# Interface changes in an antibody Fv against trigger factor

The target is the FKBP-type PPIase domain of trigger factor from Prochlorococcus marinus.

Target sequence (residues cited without a prefix): GDIAVVSFSGTYDDDGSAIEGGSSESMDVDLEDGQMIPGFVEGIIGMSLGSEKTVDCHFPDDYSKEDARGRKASFVINLKELKTRELP

Starting Fv (heavy chain H: and light chain L:, each numbered sequentially): VH: EVQLVQSGAEVKKPGASVKVSCKASGYTFTKYRMHWVRQAPGQGLEWIGGINPENGDTFYRRKFQGRVTMTADTSTSTVYMELSSLRSEDTAVYYCARVLFWYREIIAYWGQGTLVTVSS VL: DVQVTQSPSSLSASVGDRVTITCRSSQSLQYMFGIQLLSWYLHKPGKAPQLLIYEASNRFSGVPDRFSGSGSGTDFTLTISSLQPEDFATYYCQQNRPRSLTFGQGTKVEIK

Structure prediction before any mutation:
């Protein structure tokens, strides 16, 4: 039920090109989020605070962004903070 | 063809509970999350919560936390919403609704609605 | 909860008019890959709501071309380019961040 604050940058595996809109200096990610692409949240689970990890992801074949459909991607993710969904 | 068929209208007294069913057909039931939305007379649409039928994971709007329970029965492809401690302001048409894409909470396919009337 | 506020609350317009409805969010609705987590719905009495626009600007299947959506971040607009008699309805914006969805208060469009 936690929220991870991450930075990330992504590239497509097939040609090494940067993913449009696929980077951020800071983003809140709900760890129960079914709206992230396969692999992204799974890769964050178990990361240590302040660590960096390259995470393998796969865009669904019916993804709403045509340029990304069905492509494999690699995201370099840095875990900056962990927050609870319900703050005191 | 996605079809969501809800149970019939209910009349309840304050303090009672109501359980509305939503039977799904025309798609793989466990692949897509289901949401519940209501509209009270003269009011706007109000999101209540949702459920992932694959694993039973639920997420509720804060104001309903503690009064609402959503469940799914994969053997009958049916989602249920139970609302307890009913008040007159809970009088509304209740809709079940399925997401467009499994990876996004875009509500696209709606049941016909179930009128729940709470009156003394 | 992220709040979304529509303007106006109601309006009267004639067939053929251009109608614009705005939706303002208390927080940015921009998500990964530039996706905007904002949808628009049409609701008529006695019928289930109907999805019009998703991800701020994508028309849902079967929605006429006169409906269009735009905007990003916190400010979004639904436009009906030439109002038709069947467009009498209440229109809702909705933010759909994961696990927490919120509808705007609605905009009633009356045709006269």
């Amino acid at each position: 039920g936690d929220i991870a604050v991450v930075s990330f940058s992504g590239t497509y595996d097939d040609d090494g090109s940067a993913i449009e809109g696929g980077s951020s200096e800071s983003m809140d990610v709900d760890l129960e989020d079914g709206q992230m692409i396969p692999g992204f949240v799974e890769g964050i689970i178990g990361m240590s605070l302040g660590s960096e990890k390259t995470v393998d992801c796969h865009f669904p074949d019916d993804y709403s962004k045509e340029d990304a459909r069905g492509r494999k991607a690699s995201f370099v993710i840095n875990l900056k903070e962990l927050k609870t969904r319900e703050l005191p | 063809e996605v079809q969501l068929v809800q149970s019939g209208a209910e009349v309840k007294k304050p303090g009672a509970s109501v359980k509305v069913s939503c039977k799904a057909s025309g798609y793989t039931f466990t692949k897509y999350r289901m949401h519940w939305v209501r509209q009270a007379p003269g009011q706007g649409l109000e999101w209540i919560g949702g459920i992932n039928p694959e694993n039973g994971d639920t997420f509720y709007r804060r104001k309903f936390q503690g009064r609402v329970t959503m469940t799914a029965d994969t053997s009958t492809s049916t989602v249920y919403m139970e609302l307890s401690s009913l008040r007159s302001e809970d009088t509304a048409v209740y809709y079940c609704a399925r997401v467009l894409f499994w990876y996004r909470e875009i509500i696209a396919y709606w049941g016909q609605g179930t009128l729940v009337t709470v009156s003394s | 909860d992220v709040q979304v506020t529509q303007s106006p609350s109601s309006l009267s317009a004639s067939v053929g008019d251009r109608v614009t409805i705005t939706c303002r969010s208390s927080q940015s609705l921009q998500y990964m890959f530039g996706i905007q987590l904002l949808s628009w719905y049409l609701h008529k009495p006695g019928k289930a709501p109907q999805l019009l626009i998703y991800e701020a600007s994508n028309r849902f299947s079967g929605v006429p071309d006169r409906f269009s959506g735009s905007g990003s971040g916190t400010d979004f607009t639904l436009t009906i380019s030439s109002l038709q008699p069947e467009d009498f309805a209440t229109y809702y914006c909705q933010q759909n961040r994961p696990r927490s969805l919120t509808f705007g208060q609605g905009t009633k469009v009356e045709i006269k």

All structures and binding effects described here are computed rather than measured.

## 1. H:R104F/L:P98Y

In the starting template, H:Arg104 hydrogen-bonds to Tyr63 and the Gln35 backbone, while L:Pro98 rests against Asp33 and Gln35. The model says the pair leaves the interface about as strong, so the template stays. H:Phe104 lies against Gln35, and L:Tyr98 reaches Asp28. New hydrogen bonds to Gln35 from H:Glu105 and L:Tyr31 may offset those lost.

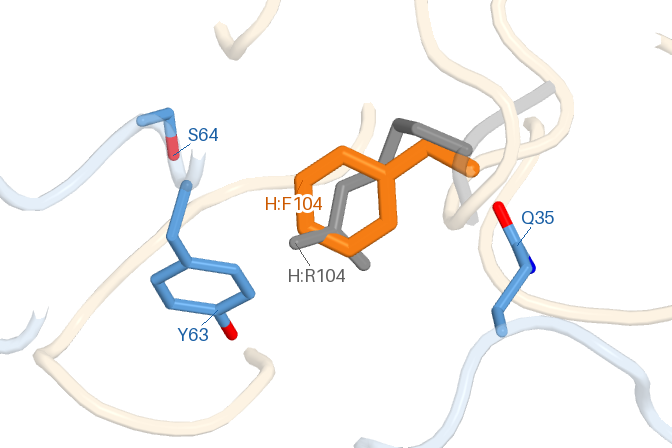
H:R104F beside Gln35, Tyr63 and Ser64, with the old side chain gray, the new one orange and target residues blue. These views use one predicted model apiece and draw its polar contacts as dashes; some don't hold up in repeat predictions, and the text doesn't count them.

## 2. L:G34N

L:Gly34, in CDR-L1, only grazes Gly21. This change pushes predicted binding upward, and the mutant becomes the template. L:Asn34 brushes Glu20, Gly21 and Lys65. A polar side chain plausibly suits these loops, but such faint contacts do not explain the gain.

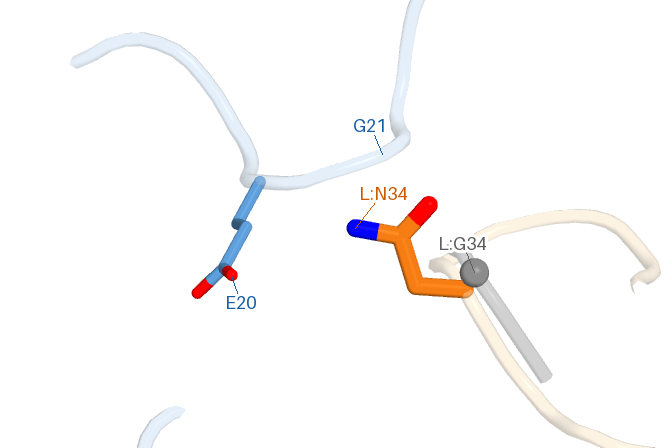
L:G34N beside Glu20 and Gly21.

## 3. H:R104G/L:P98G

H:Arg104 bonds to Tyr63 and the Gln35 backbone, and L:Pro98 contacts Asp33. The mutant's modelled grip is looser than the template's, and it is set aside. H:Gly104 makes a backbone hydrogen bond with Gly34, while L:Gly98 hardly reaches Gln35. The glycines remove contact surface and may make both CDR3 loops too flexible.

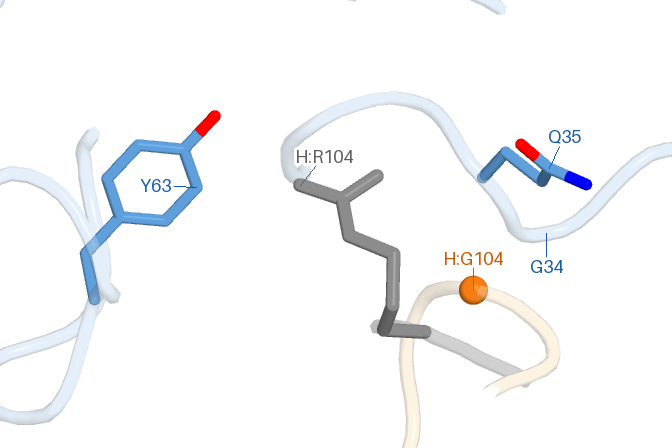
H:R104G beside Gly34, Gln35 and Tyr63.

## 4. L:F33Y/L:N58Q

L:Phe33 sits among Ile19, Gly22, Ile37, Phe59 and Phe75, its backbone bonded to Gly21; L:Asn58 skims Ser64. The changes are predicted to leave the Fv far less able to bind, and are dropped. L:Tyr33 occupies the same pocket, L:Gln58 makes no lasting contact, and light-chain hydrogen bonds to Asp33 and Gln35 disappear. Burying a hydroxyl among hydrophobic residues may be costly, although that change is not tested alone.

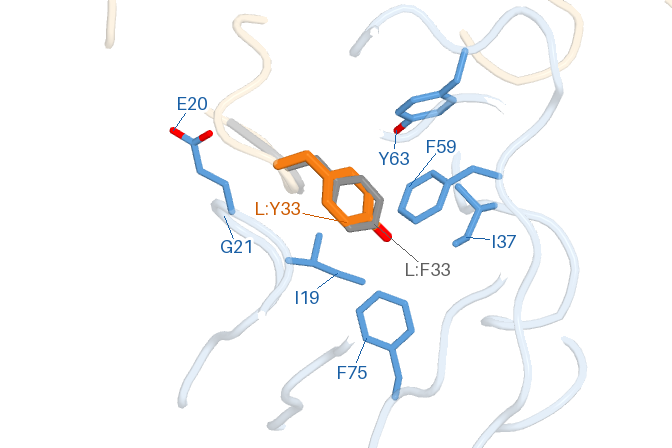
L:F33Y among Ile19, Ile37, Phe59, Tyr63 and Phe75.

## 5. L:F33T/L:I35R

L:Phe33 fills that hydrophobic pocket, and L:Ile35 leans on Lys65. The model says the pair greatly weakens the interface, so the template stays. No reliable bound arrangement emerges. Threonine is probably too small for the pocket, and arginine may repel Lys65.

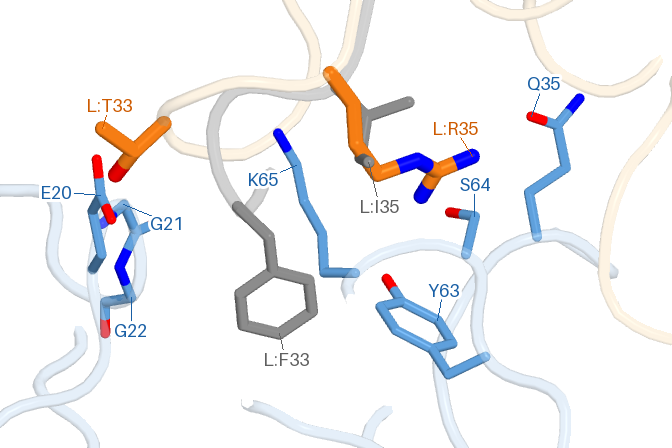
L:F33T/L:I35R laid onto the template's pose, near Gly21, Gly22, Tyr63 and Lys65.

## 6. H:R33I/L:M32F

H:Arg33 lightly contacts Gly34, while L:Met32 nestles among Phe8, Met36, Phe40 and Phe75. The pair pushes predicted binding sharply downward and is discarded. The model cannot place this mutant with confidence. A rigid phenyl ring may not fit where flexible methionine does, though the heavy-chain change could also contribute.

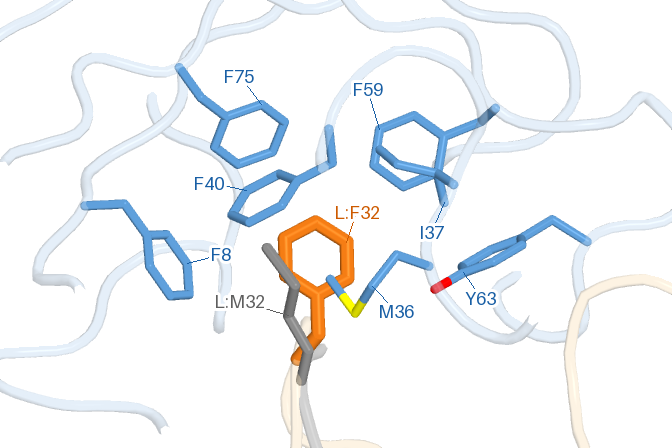
L:M32F among Phe8, Met36, Phe40 and Phe75.

## 7. H:R104H/H:E105N

In CDR-H3, H:Arg104 bonds to Tyr63 and the Gln35 backbone, and H:Glu105 rests on Gln35. The mutant's computed grip is tighter than before, and it becomes the template. H:His104 only brushes Gln35, but H:Asn105 hydrogen-bonds to Asp33 and, through its backbone, to Gln35. H:Arg33 gains a salt bridge with Asp33. Replacing a negative charge with a hydrogen-bond donor near Asp33 likely helps.

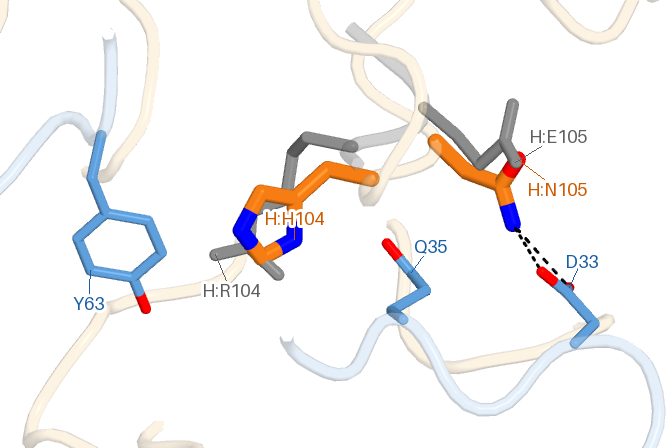
H:R104H/H:E105N beside Asp33, Gln35 and Tyr63.

## 8. H:R33I/L:I35V

H:Arg33 now pairs with Asp33, and L:Ile35 touches Tyr63 and Lys65. The changes are expected to leave the Fv less able to bind, and are not kept. H:Ile33 contacts Gln35, the shorter L:Val35 retains only Lys65, and Asp33 loses its bonds to both H:Arg33 and H:Asn105. The losses at either Asp33 or Tyr63 could account for the decline.

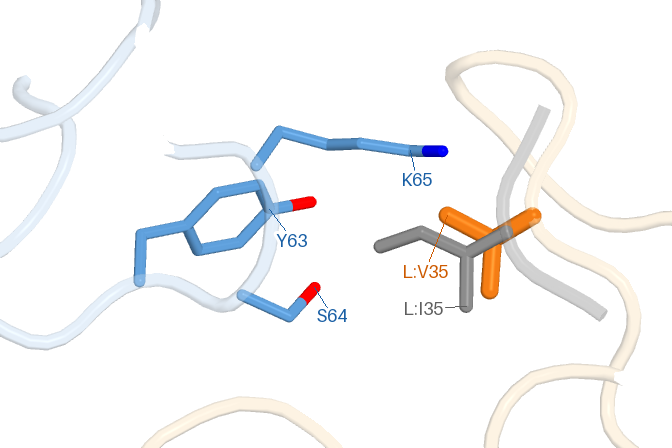
L:I35V beside Tyr63, Ser64 and Lys65.

## 9. L:N34H/L:N96Y

L:Asn34 skims Glu20, Gly21 and Lys65, while L:Asn96 bonds to Gln35 through both backbone and side chain. The model says interface strength is essentially unchanged, so the template stays. L:His34 settles against Glu20 and Gly21, and L:Tyr96 keeps only the backbone bond. Added packing may balance the lost hydrogen bond.

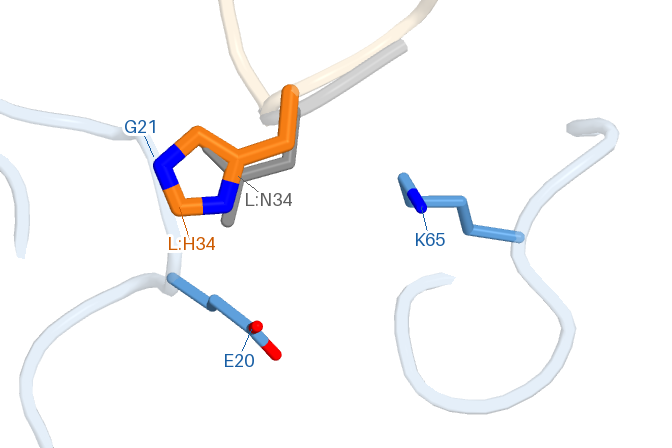
L:N34H beside Glu20, Gly21 and Lys65.

## 10. L:E55S

L:Glu55, in CDR-L2, hydrogen-bonds to Ser64. The change moves predicted binding neither up nor down appreciably and is not adopted. L:Ser55 scarcely reaches Ser64, while H:Phe101 gains contact with Tyr63 and Ser64. The glutamate's bond appears dispensable, perhaps because other contacts compensate.

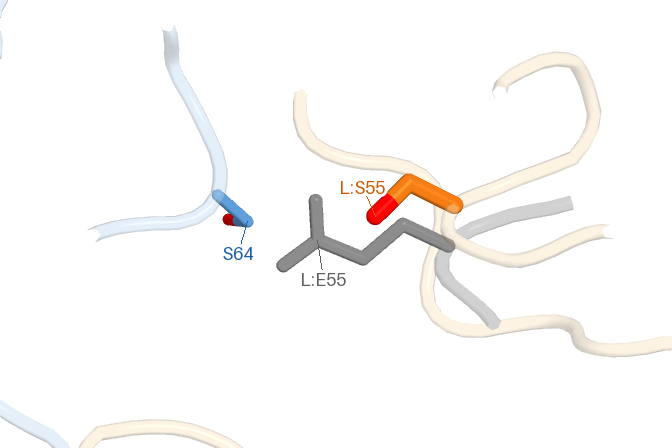
L:E55S beside Ser64.

## 11. H:Y103N/L:P98H

H:Tyr103 lies against Pro60 and Tyr63, and L:Pro98 grazes Asp30, Asp33, Gly34 and Gln35. The mutant's predicted grip is looser than before, so the template stands. H:Asn103 keeps Tyr63 and bonds to Ser64 but loses Pro60; L:His98 finds no stable partner. Asp33 again loses its bonds to H:Arg33 and H:Asn105. The new polar contacts seemingly cannot repay these losses.

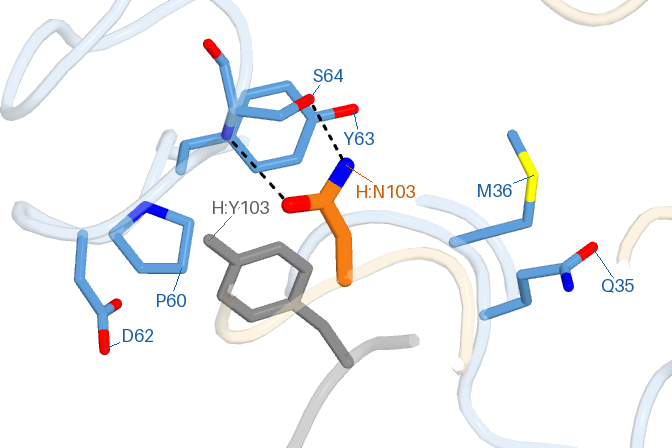
H:Y103N beside Pro60, Asp62, Tyr63 and Ser64.

## 12. L:R99W

L:Arg99, in CDR-L3, forms salt bridges with Asp30 and Glu32 and a backbone bond to Asp33, though it lies near the like-charged Arg85. The change is predicted to leave the Fv less able to bind, and is dropped. L:Trp99 rests on Glu32 and Asp33 and bonds to the Glu32 backbone. This acidic patch apparently favors a positive charge over aromatic bulk.

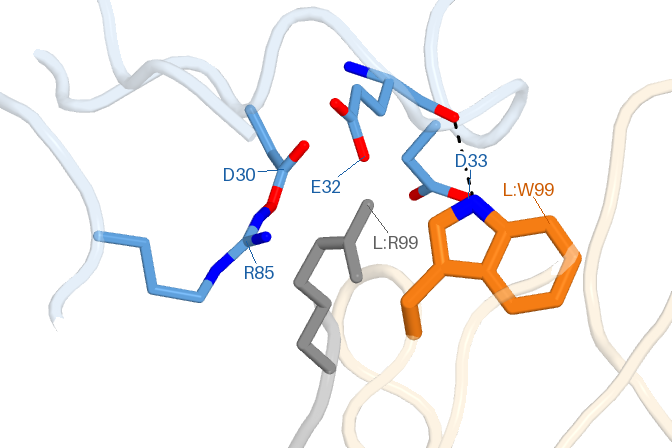
L:R99W beside Asp30, Glu32, Asp33 and Arg85.

## 13. H:N105D/L:Q36N

H:Asn105 bonds to Asp33 and Gln35, whereas L:Gln36 has no persistent target contact. The model says the pair weakens the interface, so the template stays. H:Asp105 bonds to Gln35 but not Asp33, the H:Arg33 salt bridge breaks, and L:Asn36 remains unengaged. Returning a negative charge to the vicinity of Asp33 is the likeliest cause.

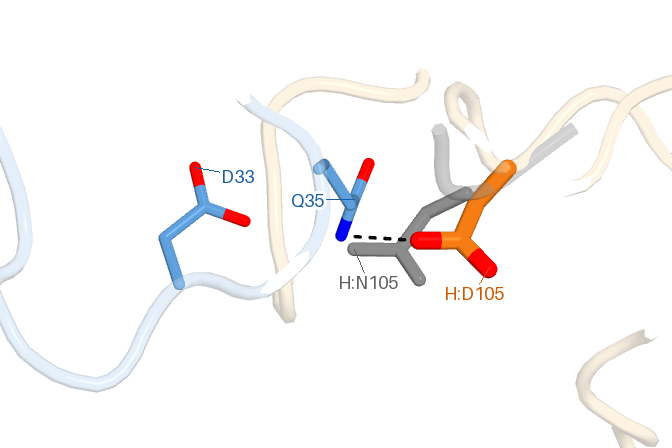
H:N105D beside Asp33 and Gln35.

## 14. H:Y103I/H:N105K

H:Tyr103 contacts Pro60 and Tyr63, and H:Asn105 bonds to Asp33 and Gln35. Together the changes push predicted binding upward, and the mutant becomes the template. H:Ile103 keeps both contacts and adds Gln35 and Ile37. H:Lys105 retains the backbone bond to Gln35 and takes over the Asp33 salt bridge from H:Arg33. Broader packing and charge pairing may both contribute.

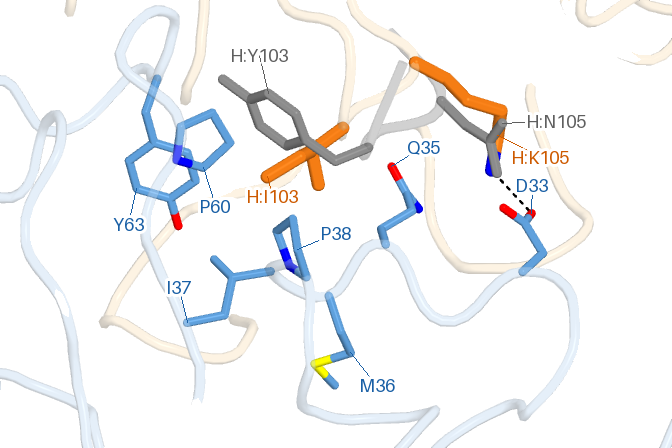
H:Y103I/H:N105K beside Asp33, Gln35, Ile37, Pro60 and Tyr63.

## 15. L:Y31R/L:R99G

L:Tyr31 lies against Met27 and Met36 and bonds to the Gly34 backbone; L:Arg99 pairs with Asp30 and Glu32. The mutant's modelled grip is far looser than before, and it is discarded. L:Arg31 keeps Met27 and bonds to the Asp28 and Gly34 backbones but loses Met36. L:Gly99 retains only the backbone bond to Asp33. Lost salt bridges and reduced hydrophobic contact probably compound each other.

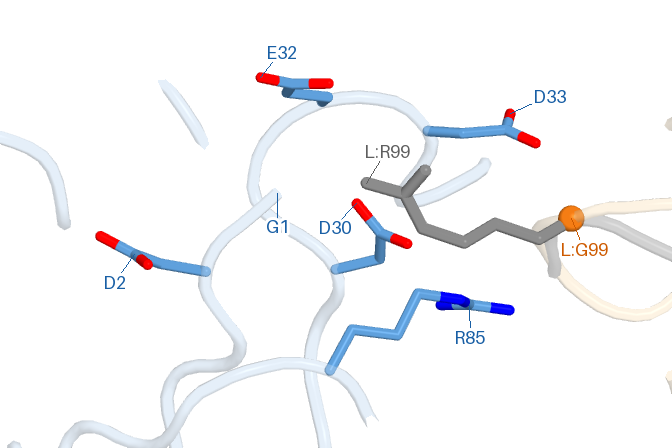
L:R99G beside Asp30, Glu32, Asp33 and Arg85.

## The resulting design and what the predictions favor

The best design is mutant 14, which carries H:Y103I/H:R104H/H:E105K/L:G34N relative to the start. It is predicted to bind far better than the starting Fv, with a confidently modelled interface.

Final sequence: VH: EVQLVQSGAEVKKPGASVKVSCKASGYTFTKYRMHWVRQAPGQGLEWIGGINPENGDTFYRRKFQGRVTMTADTSTSTVYMELSSLRSEDTAVYYCARVLFWIHKIIAYWGQGTLVTVSS VL: DVQVTQSPSSLSASVGDRVTITCRSSQSLQYMFNIQLLSWYLHKPGKAPQLLIYEASNRFSGVPDRFSGSGSGTDFTLTISSLQPEDFATYYCQQNRPRSLTFGQGTKVEIK

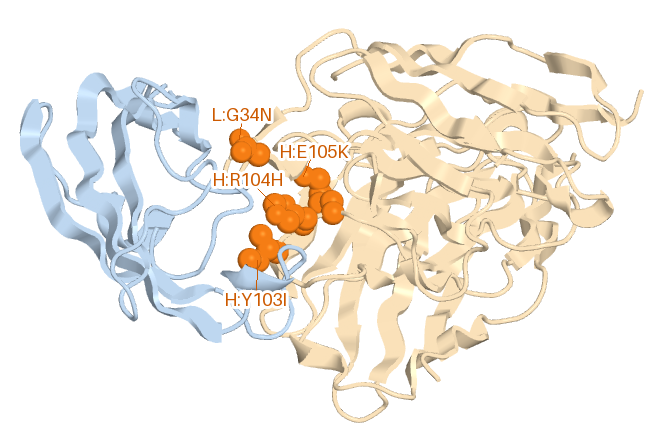
The final complex, with the target pale blue, the binder pale orange and side chains that differ from the start as orange spheres.

The predictions favor a hydrophobic CDR-L1 anchor: L:Tyr31 against Met27 and Met36, flexible L:Met32 near Phe8 and Phe40, and nonpolar L:Phe33 among Ile19, Ile37, Phe59 and Phe75. Every mutant that alters one of these fares far worse in the model, although each also carries a second change.

Beside this anchor, they favor positive charges facing the acidic patch, with L:Arg99 at Asp30 and Glu32 and H:Lys105 at Asp33. They also favor a hydrophobic residue such as H:Ile103 against Pro60 and Tyr63, and hydrogen-bond partners for Gln35. L:Asn34 is preferred over glycine for unclear reasons, while L:Glu55 tolerates serine.

The predictions argue against removing the charge of L:Arg99. On the weaker evidence of paired changes, they also disfavor an acidic side chain at H:105, a small polar one at H:103, glycines at both H:104 and L:98, and shortening or charging L:Ile35.